Tuning a nanobody against a bacterial DUF4410 protein

The target was a bacterial protein containing a DUF4410 domain. Its binding site combined helices bearing aromatic and positively charged side chains with a neighbouring loop rich in glycine and phenylalanine.

Target sequence: MKKKWMVMTAAATMAVTAQAQAQSVTLQKPVPYAEDNDISDSIKSECSIGEQLADFIKQYSSVPVELVAAAPDTGSGRVLTLEITDAVSMGNAFIGHQKFTKVRGSLYEGGEKVASFRARRNSMGGAFAGFKGSCSVLGRTVKVIGRDIAEWLAAPRDGANLGD

Starting nanobody: EVQLQASGGGLVQAGGSLRLSCAASRSDLRFADRGWYRQAPGKQRELVASIEGFGKTNYPDSVKGRFAISRDNAENTVYLQMNSLKPEDTAVYYCNTEFSDDENFWGQGTQVTVSS

Folding the sequences together gives this model.
Amino acid sequence: MKKKWMVMTAAATMAVTAQAQAQSVTLQKPVPYAEDNDISDSIKSECSIGEQLADFIKQYSSVPVELVAAAPDTGSGRVLTLEITDAVSMGNAFIGHQKFTKVRGSLYEGGEKVASFRARRNSMGGAFAGFKGSCSVLGRTVKVIGRDIAEWLAAPRDGANLGD
Amino acid sequence: EVQLQASGGGLVQAGGSLRLSCAASRSDLRFADRGWYRQAPGKQRELVASIEGFGKTNYPDSVKGRFAISRDNAENTVYLQMNSLKPEDTAVYYCNTEFSDDENFWGQGTQVTVSS
Repeated sequence: MKKKWMVMTAAATMAVTAQAQAQSVTLQKPVPYAEDNDISDSIKSECSIGEQLADFIKQYSSVPVELVAAAPDTGSGRVLTLEITDAVSMGNAFIGHQKFTKVRGSLYEGGEKVASFRARRNSMGGAFAGFKGSCSVLGRTVKVIGRDIAEWLAAPRDGANLGD
Repeated sequence: EVQLQASGGGLVQAGGSLRLSCAASRSDLRFADRGWYRQAPGKQRELVASIEGFGKTNYPDSVKGRFAISRDNAENTVYLQMNSLKPEDTAVYYCNTEFSDDENFWGQGTQVTVSS
């Protein structure tokens, strides 16, 4: 009597990779201003660009983002540290009106800095700039920066220059 | 390329209401600034409502209290609710989507006609 050879069906379990749950990236909301910034107090108090930038990053990112109120600990997990380094709503007579925001950021994984960027976007306010205040124009810049950072999070590059 | 498809125009009696809608074809433009503009024959195009990515709205005095702009980011669509319509609201209405200074898009327009 032949004993069945156990064909272990190779359930070639293949690689049902447990789809690695995309680790969420922790980000502070609002995004803080750099300590030695020259940004006007009125911009910082009235325009809410730190809140907007954090929200835009979360909404555009394919990588999950967790927003936290306190500065995150870079020692574990995935942490994006960001600072608004410049926000200018006034031009000068020499070069005309230029409104822009600059941001720098670093991504930490497991306590190691794995990538960084600088980002900038300019705006003149768009098609009906005369109906927009300085805060609305700066809000446009951080919307675009938010999309830029969200794209960068999907494929981080060290030393990247995002935007303008 | 971006397609802005505006709809909901037509003929309405004074005092009536219409709801315009405008869907955008690119999902990466959600949170763009959106606006409704109008142009009557022989007049300049004028803003009638705008809404920013997180919901701040603006209206000129001529429509304030009668018109309401809203957005549905999941459907990538902006709406204009127009109430208490007057014959002077007769125009072609255009939707606008402006993500950045370099990404600004216009629809073809929809006719609104308000008869007295």

Residues are numbered sequentially along each chain, without an antibody numbering scheme. All structures and outcomes came from computing and comparing models of the complex, and none was measured.

1. D33E, in the nanobody's CDR1, left predicted binding about the same. The aspartate formed a salt bridge with target R140, and the longer glutamate reached target K132 as well, while binder F54 lost contact with target Q52. The extra charge pairing brought no clear benefit, and D33 stayed.

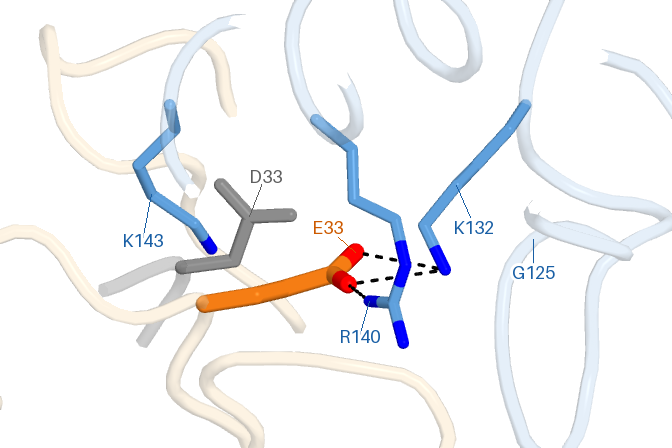
D33E near target K132, R140 and K143, with the old side chain in gray, the new one in orange and target residues in blue. Dashes in these pictures mark polar contacts in a single prediction; the text follows the consensus of the predictions, so the two can differ.

2. With D28G in CDR1, the modelled interaction got weaker. D28 had made a salt bridge with target R147 and a backbone hydrogen bond to target Y60, whereas glycine held no lasting contact. New contacts elsewhere apparently did not make up for this, and the change was dropped.

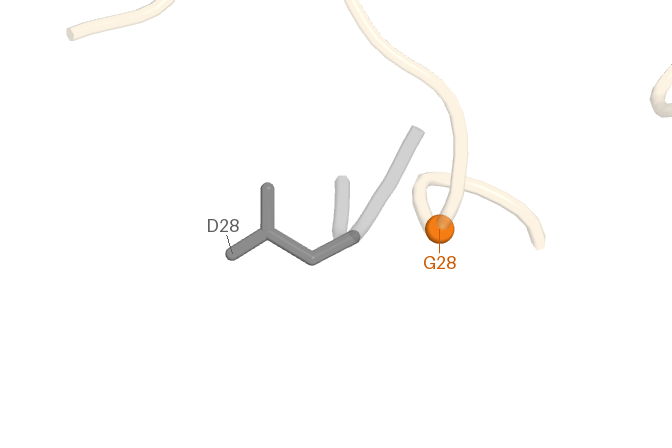
D28G, with the old binder laid onto the new pose and no target residue near enough to draw.

3. L29F made little difference to the modelled interaction. This CDR1 leucine only grazed target Y60 and R147, and the larger phenylalanine found no stable partner. Binder S100 gained contact with target V144, while binder D28 lost its salt bridge. The starting nanobody remained the best design so far.

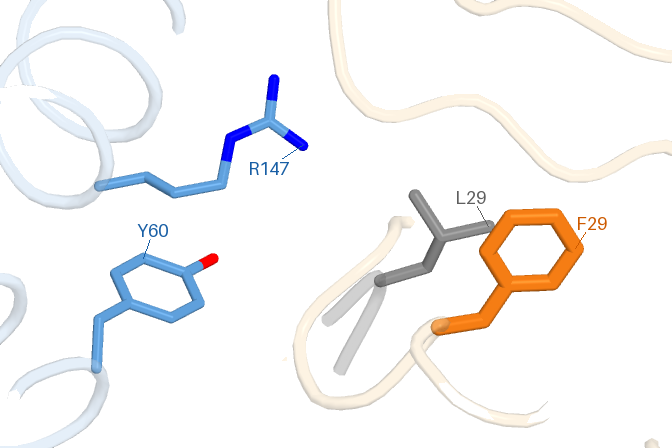
L29F beside target Y60 and R147.

4. F31V, also in CDR1, was predicted to impair binding. The phenylalanine lay against the target's helical residues F56, Q59 and Y60. Valine no longer reached F56, and binder R30 lost its hydrogen bond to the Q59 backbone. A large side chain probably spanned this aromatic patch better, and F31 was retained.

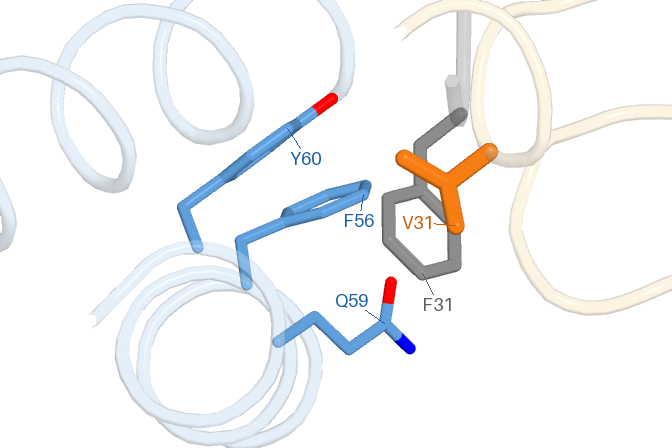
F31V with target F56, Q59 and Y60.

5. R30L strengthened the modelled interaction. Leucine kept this CDR1 position's backbone hydrogen bond to target Y60, but gave up arginine's packing on Y60 and its bond to the target Q59 backbone. In CDR2, E52 now rested against target K132, and K56 bonded to the backbone of target F131. The gain may have come from this resettling, or from removing a positive charge near a basic site. This mutant became the best design so far.

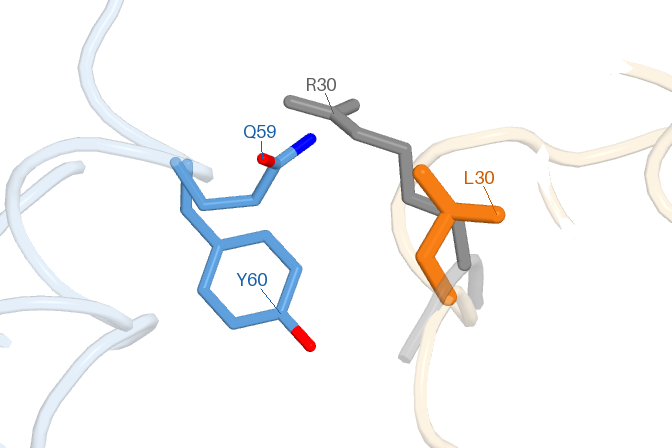
R30L next to target Q59 and Y60.

6. Changing that new leucine to proline, L30P, weakened predicted binding. The backbone hydrogen bond to target Y60 disappeared, as did the links from binder D28 to target R147 and binder K56 to target F131. Proline lacks an amide hydrogen and restricts the backbone, either of which could have disturbed CDR1. Leucine stayed.

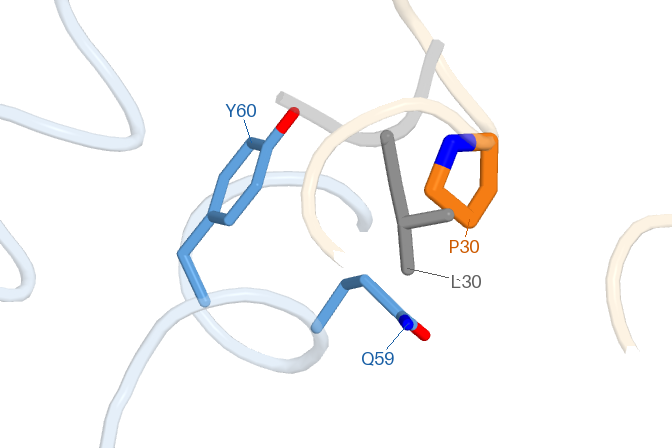
L30P next to target Q59 and Y60.

7. A32S in CDR1 was predicted to improve binding. Alanine and serine each only brushed target K143, so although serine added a hydroxyl group, the contacts did not explain the gain. The change was carried forward with R30L.

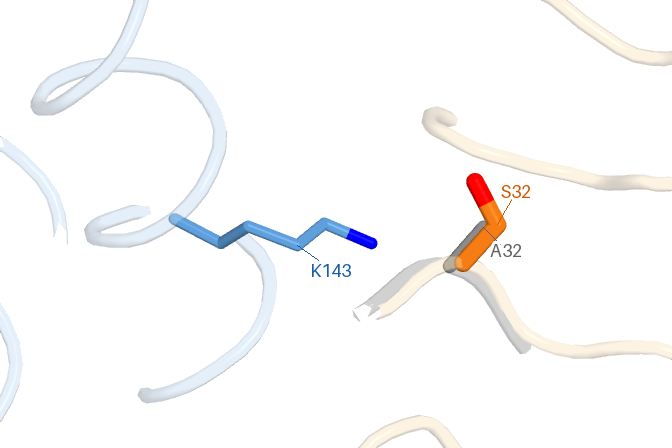
A32S near target K143.

8. The modelled interaction got stronger with F54E in CDR2. Phenylalanine had leaned on target F56, while glutamate hydrogen-bonded to target S136, taking over that role from binder E52. An acidic side chain may have suited the positively charged surroundings better, although it formed no salt bridge itself. F54E joined R30L and A32S in the best design so far.

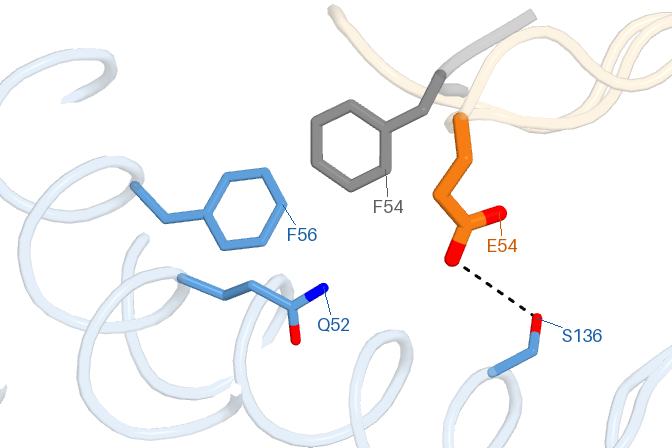
F54E with target Q52, F56 and S136.

9. S100E, in CDR3, was predicted to impair binding severely. Serine had made a backbone hydrogen bond to target R140. The mutant could not be placed reliably on the target, so its contacts offered no explanation. Extra bulk or charge in an already acidic loop may have been responsible, and the change was discarded.

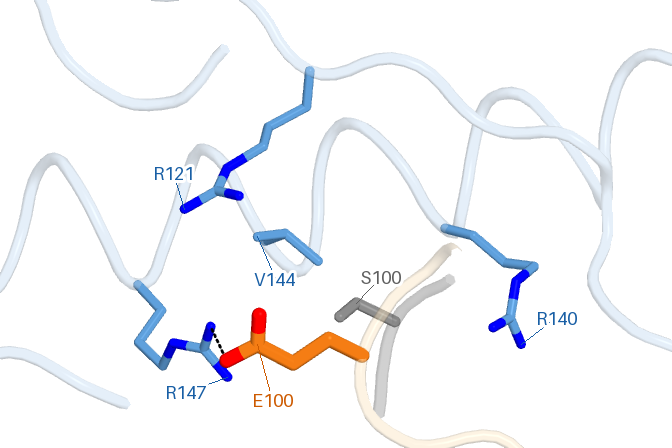
S100E with target R121, R140, V144 and R147.

10. F99L made the modelled interaction much weaker. The CDR3 phenylalanine nestled among target Y60, K143, V144 and R147, with a backbone hydrogen bond to K143. Leucine kept only the packing against K143 and R147, and binder L30 lost its bond to Y60. The broad ring seemed to fill this space in a way leucine could not, and F99 stayed.

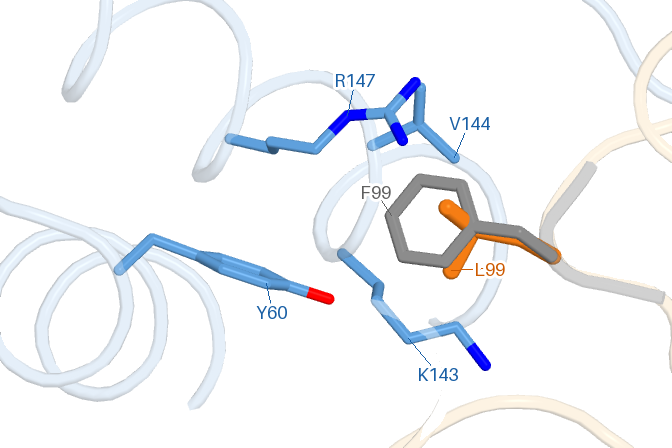
F99L among target Y60, K143, V144 and R147.

11. Predicted binding fell sharply with D101N in CDR3. Aspartate had touched and hydrogen-bonded to target S123, bonded to the M124 backbone and formed a salt bridge with R140. Asparagine traded all this for a hydrogen bond to the backbone of target N122. Since the side chains are similar in size, the charged carboxylate was probably what mattered. D101 was kept.

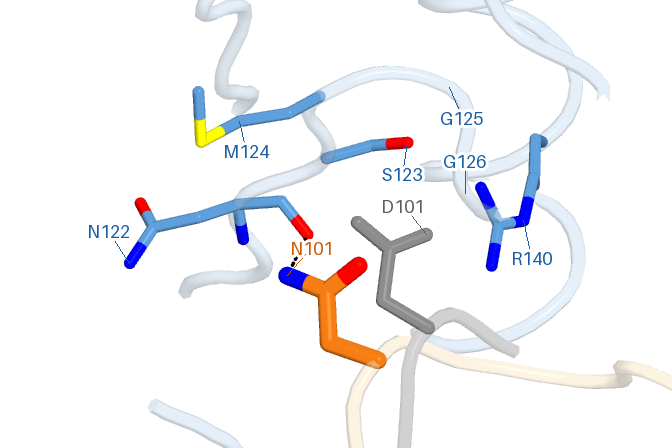
D101N beside target N122, S123, M124 and R140.

12. E98I greatly weakened the modelled interaction. This CDR3 glutamate lay against target G126 and A127, hydrogen-bonded to the A127 backbone and paired with R140. Isoleucine offered only packing on target F128, and binder K56, N58 and S100 also lost contacts. A hydrophobic contact was apparently a poor substitute for the polar network, and the mutant was set aside.

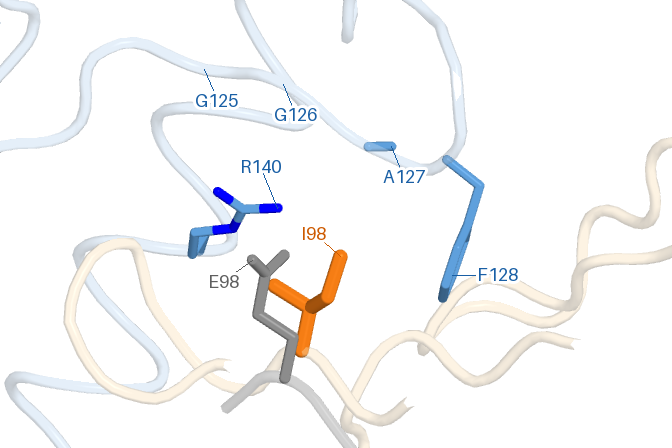
E98I with target G126, A127, F128 and R140.

13. Back in CDR1, R26H was predicted to impair binding. Arginine sat close to target R147, a seemingly unfavorable meeting of like charges. Histidine removed it and made no lasting contact, but binder D28 lost its salt bridge and backbone hydrogen bond to R147. R26 may have helped to position D28, and it was retained.

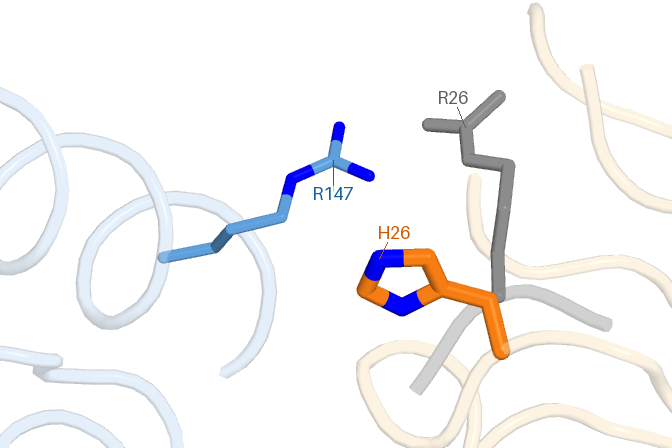
R26H near target R147.

14. With D33P, predicted binding became far weaker. In the best design so far, D33 touched target F128 and formed salt bridges with K132 and R140. The mutant gave no trustworthy bound arrangement. Losing the charge and constraining the backbone were both plausible causes, consistent with glutamate having been tolerated here earlier. Aspartate stayed.

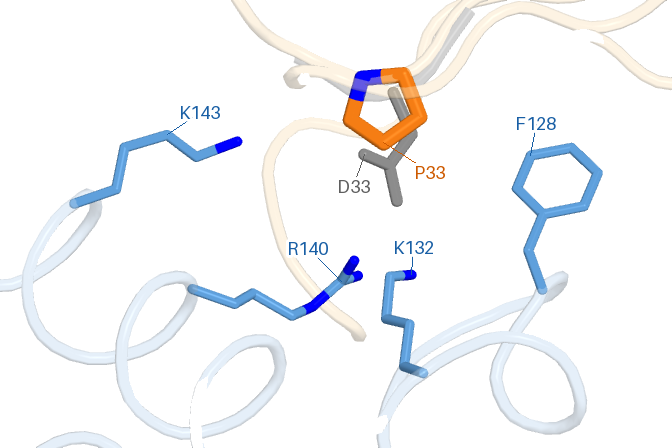
D33P with target F128, K132, R140 and K143.

15. S100D left the modelled interaction much weaker. Aspartate preserved the backbone hydrogen bond to target R140 and added contact with V144, while binder E52 lost its salt bridge to target K132. These shifts did not clearly account for so large a drop. Together with S100E, the result suggested that this position tolerated acidic side chains poorly, and serine was kept.

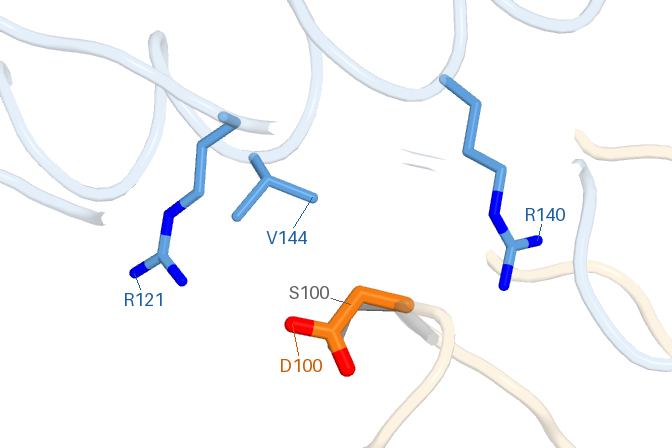
S100D with target R121, R140 and V144.

16. E103W in CDR3 was predicted to impair binding heavily. Tryptophan lay against target R147 but could not reproduce glutamate's salt bridge with it. Binder D28, E54 and K56 also lost hydrogen bonds, despite new contacts at target A127 and F128. Charge pairing appeared to serve this position better than aromatic bulk, and the change was rejected.

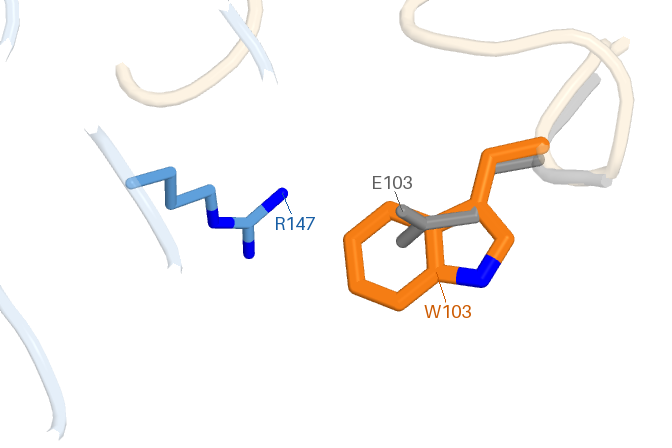
E103W beside target R147.

The best design overall carried R30L, A32S and F54E. Its predicted binding was far stronger than that of the starting nanobody, and its interface was modelled with confidence.

Final nanobody: EVQLQASGGGLVQAGGSLRLSCAASRSDLLFSDRGWYRQAPGKQRELVASIEGEGKTNYPDSVKGRFAISRDNAENTVYLQMNSLKPEDTAVYYCNTEFSDDENFWGQGTQVTVSS

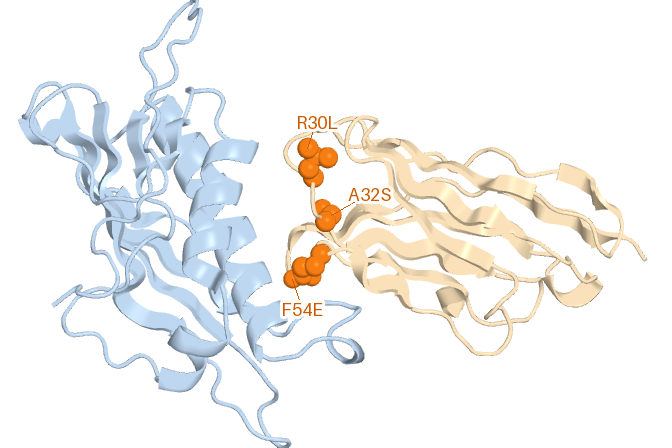
The whole final complex, with the target in pale blue, the binder in pale orange and the side chains changed by R30L, A32S and F54E as orange spheres.

For this target, the predictions favored a binder with precisely placed acidic side chains. Binder D33, E98 and D101 gathered around target R140, binder D28 and E103 paired with target R147, and binder D33 and E52 met target K132. They also favored aromatic rings at binder positions 31, against target F56, Q59 and Y60, and 99, against target Y60, K143, V144 and R147. Smaller aliphatic residues covered less of each patch.

Around that core, the models preferred leucine at binder position 30, serine at 32 and glutamate at 54, with arginine kept at 26 and serine at 100. They argued against proline at 30 or 33, and against the uncharged replacements tried at 28, 98, 101 and 103. Negative charge was not welcome everywhere, however: even on this basic surface, either acid at position 100 was predicted to weaken binding greatly.